Editing a minibinder against a periplasmic binding family protein

The target is a periplasmic binding family protein from Methylococcaceae.

Target sequence: MKRLLVLGLTAALMPFSIAWADLYIIANKDLPATQLDKEDIAAIYLLKKKHWENGDDIMPINLPPQADARTRFTAEIFDSTPDKLGSYWDKMLFKGETPPVTQNSEQAVILFVERIKGAIGYVETKPQSPQIKVLQQFSSK

Starting binder: DEEEELRKLAKDILDIAIELAREDEKNGEGSLEDPVEFIESVFKYLRSRKSSEELRRLLDELREEALAILKEIIKEQQ

In silico complex, binder last:
């Protein structure tokens, strides 16, 4: 009479799922541009491109440096990190430039882009609003 | 007319701030942007894009008007 109940020791190693999200570059539906490449997006966020083709001011919207979407955006667009862009922004601030407006949540970015025709932002949550169009999508890699 | 465009933009900015304030009330405090800080940061950016002192003064006036309206709306929501 032998009980083999002790062999039920399952390895407690749960697989860590690497959650990769898509990154969406979003704008108001009335924006004249229909698609942007990485070079365009980089120029916009560095304030090197300040106007849309119709003459409207570009209003780029950032997320905080610690946000997942900000880290992903900076890696995708600049092959860099938010911290490493610091000396560029120090120089720009010294020259009197104001950096892109930062919103604390993706929901706030979506609200901004829904209402402001010249605005551009980025999110990892696919927007469902009919007031928003996607100018570029980067798939998880 | 650039002045008219700025007035329309200021109204849109205020409408967003009101929506942010309304969402904060529904969700309890603090899940979204502070609507006062939102207005201040957006108008600071807009002001930095204008070289005309006249347009900068207009933006300062529009910011003050928007803040006054927002603060009254927040007070009424309490």
């Amino acid at each position: 009479m032998k009980r083999l109940l002790v062999l039920g020791l399952t390895a407690a190693l749960m697989p860590f799922s690497i959650a990769w999200a898509d990154l969406y570059i979003i704008a108001n539906k009335d924006l004249p541009a229909t698609q942007l490449d990485k070079e365009d997006i980089a120029a916009i966020y560095l304030l090197k491109k300040k106007h849309w083709e119709n003459g409207d001011d570009i209003m780029p919207i950032n997320l905080p440096p610690q946000a997942d979407a900000r880290t992903r955006f900076t890696a995708e667009i600049f092959d860099s990190t938010p911290d490493k862009l610091g000396s560029y922004w120090d120089k720009m601030l010294f020259k009197g430039e104001t950096p892109p407006v930062t919103q604390n949540s993706e929901q706030a970015v979506i609200l901004f882009v829904e209402r402001i025709k010249g605005a551009i932002g980025y999110v990892e949550t696919k927007p469902q609003s009919p007031q928003i169009k996607v100018l570029q999508q980067f798939s998880s890699k | 007319d650039e002045e008219e465009e700025l007035r329309k933009l200021a109204k849109d900015i205020l409408d967003i701030a009101i929506e942010l304030a309304r969402e904060d009330e529904k969700n309890g405090e603090g899940s979204l942007e502070d609507p006062v800080e939102f207005i201040e940061s957006v108008f600071k950016y807009l002001r930095s894009r204008k070289s005309s002192e006249e347009l900068r003064r207009l933006l300062d006036e529009l910011r003050e008007e928007a803040l006054a309206i927002l603060k009254e709306i927040i007070k009424e929501q309490q």

Every structure and binding effect here is a computed prediction, and nothing has been measured.

1. What happens with tyrosine in place of the binder's Leu32, glutamine in place of Glu33 and asparagine in place of Lys50? These loop residues respectively touch the target's Gln107, contact its Gln103, Asn104 and Ala108, and form a salt bridge with its Asp57. Prediction: The design ranks worse. Tyr32 only grazes Asn104, Gln33 retains just Asn104, and the salt bridge disappears. Any of these losses could contribute.

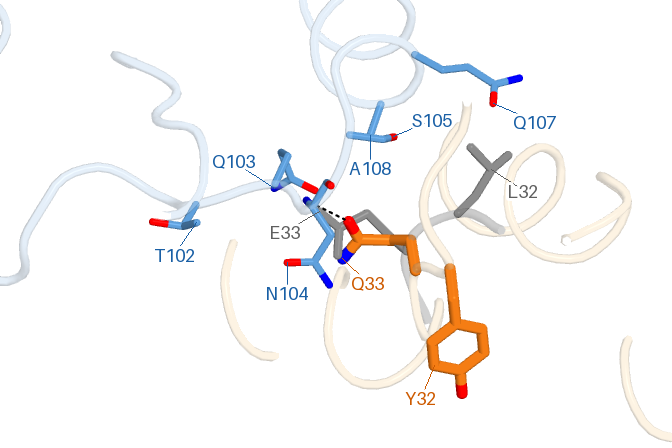
Tyrosine at 32 and glutamine at 33 near the target's Asn104 and Gln107, with old side chains gray, new ones orange and target residues blue. The close-ups each come from a single predicted structure, whose polar contacts are dashed; the text follows the consensus of the predictions, so the two can differ.

2. How does glutamine fare in place of Val42, which rests against the target's Phe112 from helix 2? Prediction: Predicted affinity rises, making this the running best. Gln42 keeps Phe112 and adds the target's Val101, probably through its longer reach.

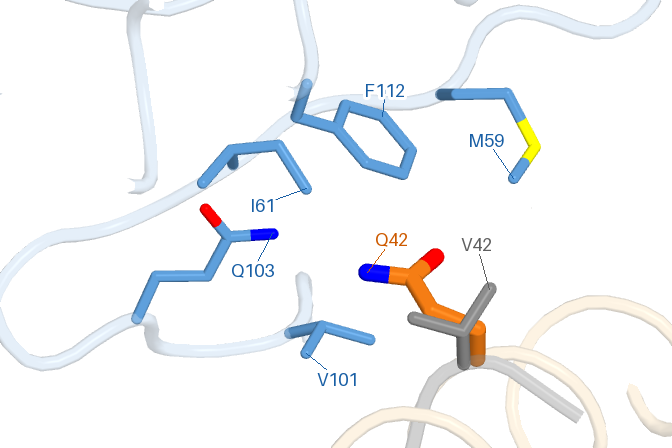
Glutamine replacing Val42, beside the target's Val101 and Phe112.

3. What about arginine in place of Tyr45? This helix 2 ring lies against the target's Leu47, Met59, Pro60, Thr98, Pro100 and Val101, and hydrogen-bonds to its Ile58 backbone. Prediction: The design ranks far worse, with no reliable bound arrangement. A flexible, charged chain seems a poor substitute for a ring on this largely nonpolar patch.

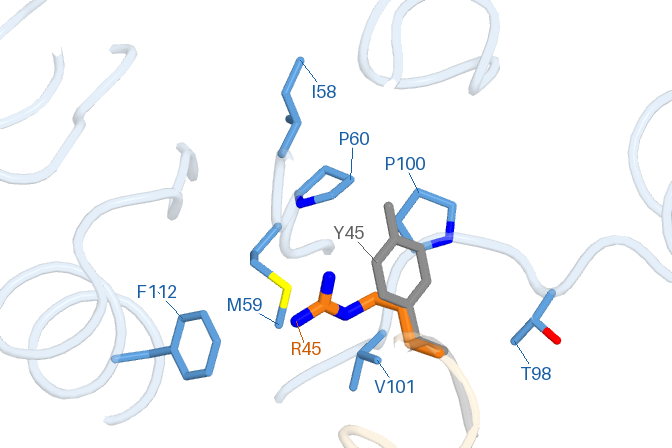
Arginine replacing Tyr45, overlaid on the earlier pose near the target's Met59, Pro60 and Val101.

4. What does leucine do in place of Gln42, which touches the target's Val101 and Phe112? Prediction: Predicted binding is much weaker. Leucine touches both residues too, so the contacts leave the drop unexplained.

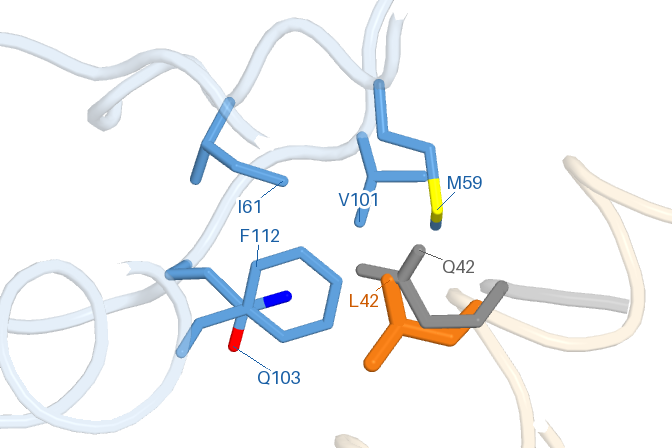
Leucine replacing Gln42, beside the target's Val101 and Phe112.

5. And arginine in place of Lys8, a helix 1 residue near the target's similarly charged Lys117? Prediction: The ranking is about level, and the edit is not kept. Arginine leaves the same two positive charges close together.

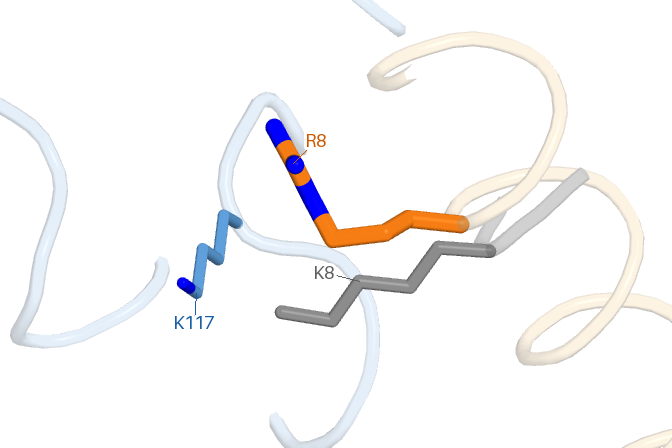
Arginine replacing Lys8, near the target's Lys117.

6. What comes of threonine in place of Phe38, which meets the target's Gln103 and Phe112 from helix 2? Prediction: The edit is computed to be favorable and joins the running best. Thr38 still touches Phe112, and the binder's Leu20 gains the target's Ala108. A smaller side chain may let the surfaces settle together.

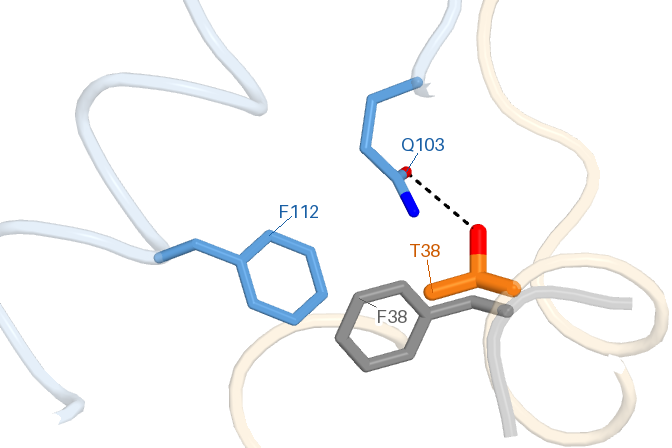
Threonine replacing Phe38, beside the target's Gln103 and Phe112.

7. What follows from asparagine in place of Asp24, glutamine in place of Asp34 and tryptophan in place of Tyr45? Neither aspartate has a steady target contact, while Tyr45 binds the target's Ile58 backbone, Pro60 and Thr98 through Val101. Prediction: Predicted affinity is about unchanged, so the running best stays. Trp45 touches Met59, Pro60, Thr98 and Val101 but lacks the Ile58 hydrogen bond, while the binder's Gln42 gains one to the target's Gln103. Gains and losses may cancel.

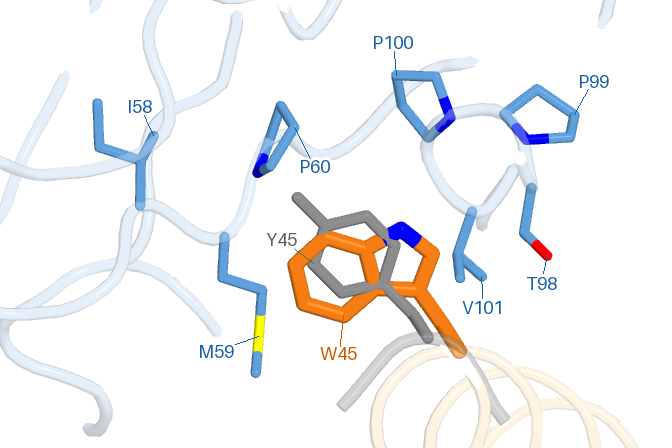
Tryptophan replacing Tyr45, among the target's Met59, Pro60, Thr98 and Val101.

8. What if asparagine in place of Asp24 and tryptophan in place of Tyr45 come with aspartate in place of Glu19? That helix 1 glutamate rests against the target's Leu111. Prediction: The design ranks better, and all three edits carry forward. Asp19 forms a salt bridge with the target's Arg115, Trp45 hydrogen-bonds to its Thr98 backbone, and Gln42 again bonds to its Gln103. Asn24 makes no steady contact. The salt bridge plausibly helps, but no edit is isolated.

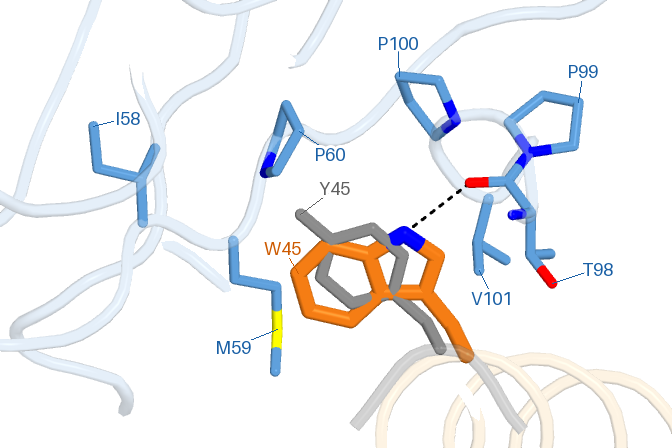
Tryptophan replacing Tyr45, with the target's Ile58 to Pro60 and Thr98 to Val101.

9. How about glycine in place of Asp19, the partner of the target's Arg115? Prediction: Predicted affinity falls. The salt bridge is gone, as is a hydrogen bond that the binder's Thr38 had formed with the target's Gln103. Glycine may also destabilize the helix.

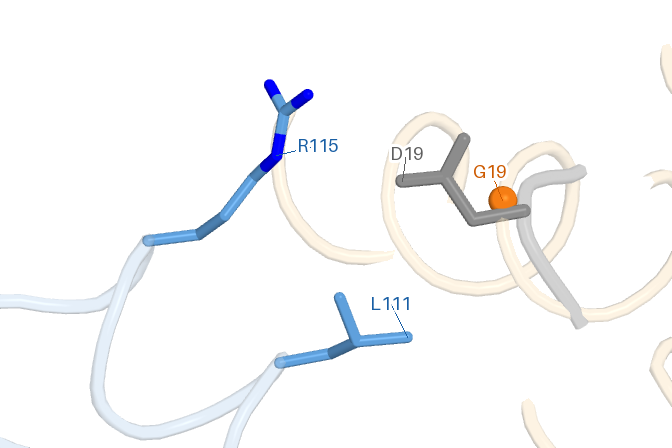
Glycine replacing Asp19, near the target's Leu111 and Arg115.

10. What results from glutamate in place of Asp12, arginine in place of Trp45 and asparagine in place of Lys50? The old residues engage the target's Ile116, the patch around its Pro60, and its Asp57, respectively. Prediction: The set is computed to be highly unfavorable, and the binder has no dependable placement. Arginine at 45 is the likeliest cause, since it had this effect alone in step 3.

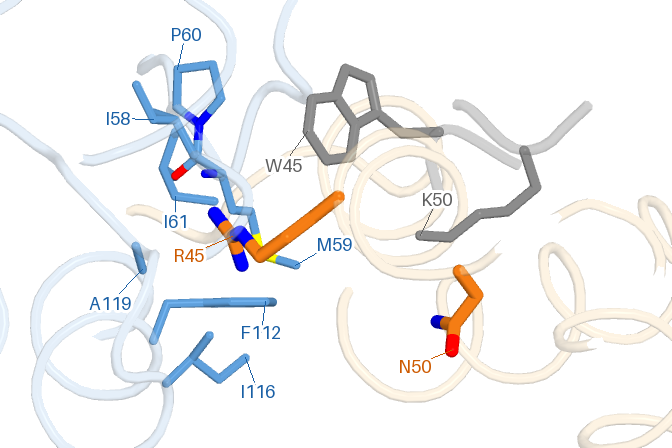
Arginine at 45 and asparagine at 50, overlaid on the earlier pose near the target's Ile58, Met59 and Pro60.

11. What does valine do in place of Ile16, which reaches from helix 1 to the target's Leu111, Phe112, Arg115 and Ile116? Prediction: The design ranks worse. Valine keeps the first three but loses Ile116, suggesting that isoleucine's extra carbon helps fill this nonpolar site.

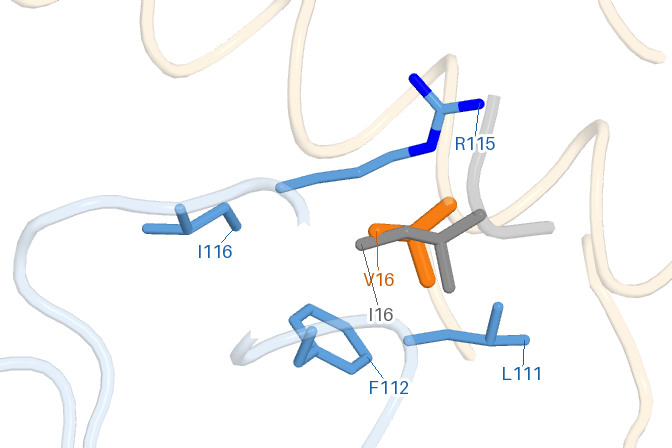
Valine replacing Ile16, beside the target's Leu111, Phe112, Arg115 and Ile116.

12. How does leucine in place of Gln42 fare in the current design? The glutamine now touches the target's Met59, Val101 and Phe112 and hydrogen-bonds to its Gln103. Prediction: Predicted binding is again much weaker. Leucine keeps only Val101 and Phe112. With valine also ranking below glutamine, this site appears to favor a long side chain with a polar tip.

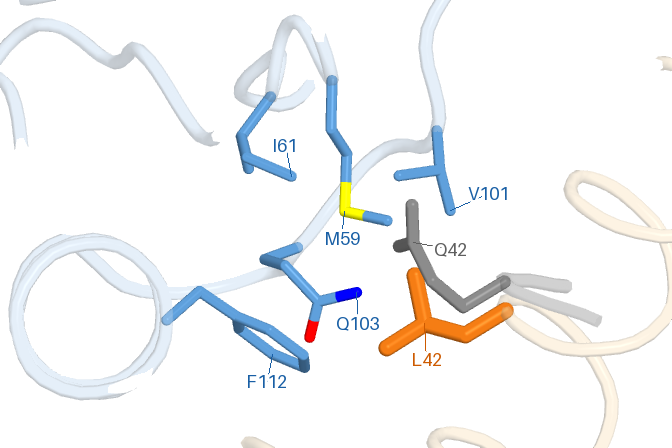
Leucine replacing Gln42, among the target's Met59, Val101, Gln103 and Phe112.

13. What about tyrosine in place of Leu9, a helix 1 contact for the target's Ile116? Prediction: The edit is computed to be unfavorable. Tyr9 adds the target's Met59, but the binder's Gln42 loses both Met59 and its Gln103 hydrogen bond, and Trp45 loses its bond to Thr98. The ring may crowd its neighbors.

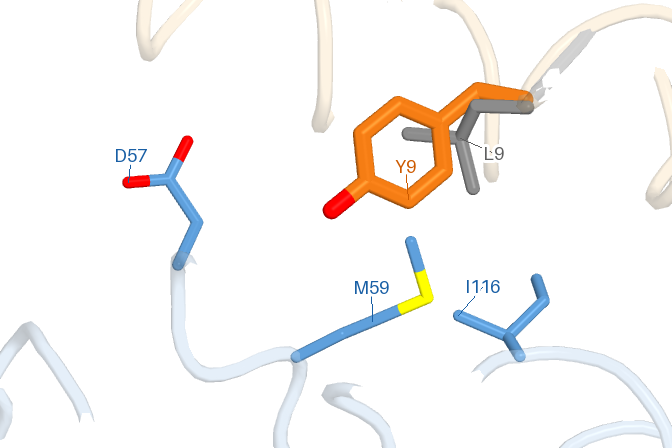
Tyrosine replacing Leu9, near the target's Met59 and Ile116.

14. And threonine in place of Ile73, which sits on helix 3 without steady target contact? Prediction: The design ranks about the same and is not carried forward. Thr73 also stays clear of the target, which probably explains the indifference.

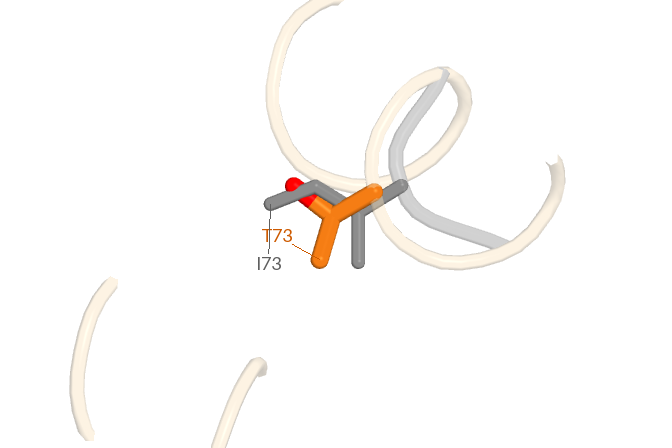
Threonine replacing Ile73, with no target residue near enough to draw.

15. What happens with histidine in place of Asp12, glutamine in place of Glu33 and phenylalanine in place of Arg49? Asp12 touches the target's Ile116, Glu33 hydrogen-bonds to its Ser105, and Arg49 leans on the target's own Lys50. Prediction: Predicted affinity falls sharply. His12 keeps Ile116, Gln33 bonds to Gln103 and the backbone of Asn104 and Ser105, and Phe49 touches the target's Leu47. The binder's Leu32 loses a backbone bond to Asn104, but the contacts hardly account for so large a drop.

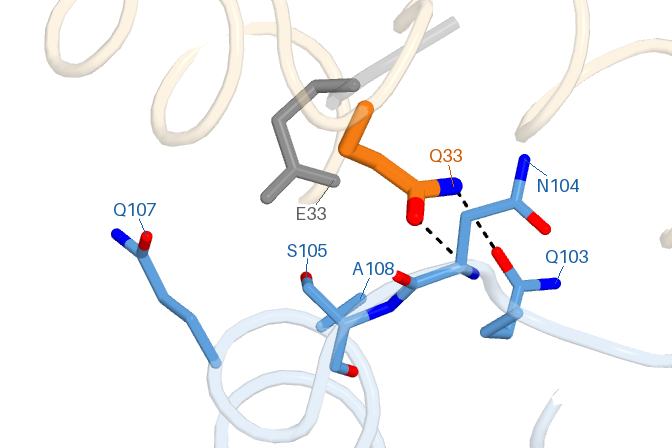
Glutamine replacing Glu33, near the target's Gln103, Asn104, Ser105 and Ala108.

16. How does serine do in place of Thr38, which hydrogen-bonds to the target's Gln103 and touches its Phe112? Prediction: The design ranks far worse. Serine keeps the hydrogen bond but loses Phe112, and the binder's loop at 32 and 33 loses two hydrogen bonds. Threonine's methyl group seems to supply important packing without phenylalanine's bulk.

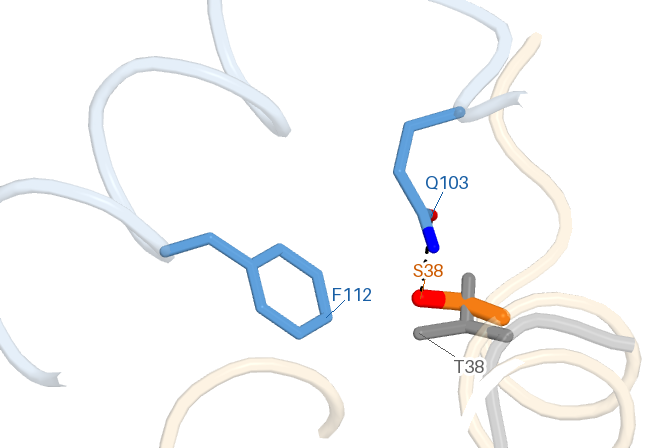
Serine replacing Thr38, beside the target's Gln103 and Phe112.

17. What comes of isoleucine in place of Leu20, which sits against the target's Ala108 and Leu111 on helix 1? Prediction: Predicted binding is weaker. Ile20 loses Ala108 and only brushes Leu111, probably because branching nearer the backbone changes its reach.

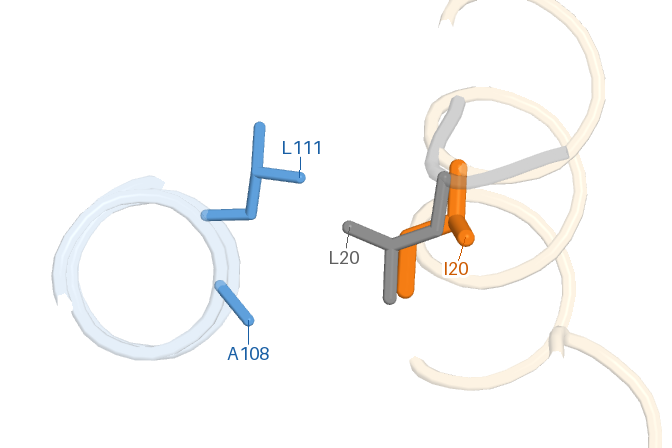
Isoleucine replacing Leu20, near the target's Ala108 and Leu111.

18. What about glutamine in place of both Asp12 and Glu33, with aspartate in place of Glu23? Asp12 touches the target's Ile116, while Glu33 and Glu23 hydrogen-bond to its Ser105 and Gln107, respectively. Prediction: The design ranks worse. Gln12 adds a bond to the target's Arg115 backbone, Asp23 keeps Gln107, and Gln33 bonds as in step 15. These contacts do not explain the decline.

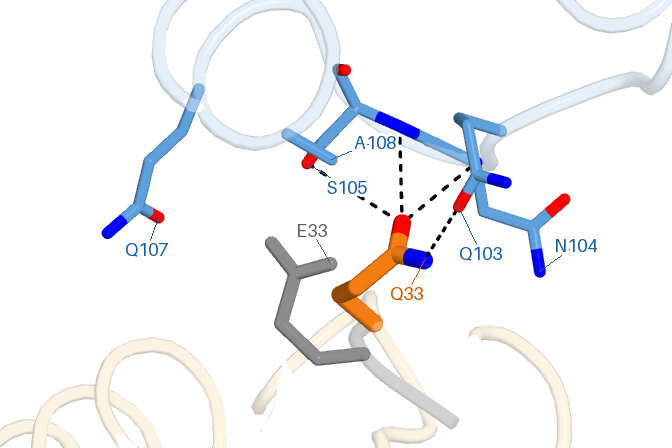
Glutamine replacing Glu33, beside the target's Gln103 to Ser105, Gln107 and Ala108.

The best design overall comes from step 8 and is predicted to bind far more strongly than the start. It carries Asp19, Asn24, Thr38, Gln42 and Trp45.

Final binder: DEEEELRKLAKDILDIAIDLARENEKNGEGSLEDPVETIESQFKWLRSRKSSEELRRLLDELREEALAILKEIIKEQQ

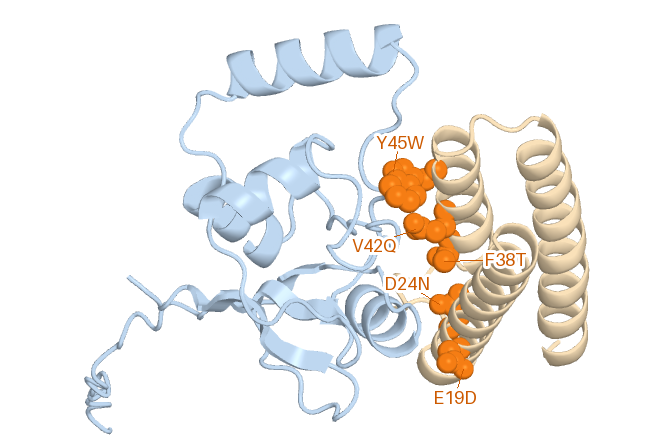
The final complex, with the target pale blue, the binder pale orange and side chains that differ from the start as orange spheres.

So what does this target want? On binder helix 1, the predictions favor well-fitted aliphatic side chains: Leu9, Ile16 and Leu20 cover the target's Ala108, Leu111, Phe112 and Ile116, with an acid at 19 facing its Arg115. On helix 2, they favor Thr38 and Gln42, which each combine packing against Phe112 with a hydrogen bond to Gln103. Position 45 suits an aromatic ring, tyrosine or tryptophan, against the target's Pro60, Thr98 and Val101.

The computed results argue most strongly against arginine at 45, leucine at 42 and serine at 38, and also against tyrosine at 9, valine at 16, glycine at 19 and isoleucine at 20. More tentatively, they favor keeping the binder's Glu33 and Lys50: every design replacing either ranks worse, though neither is changed alone.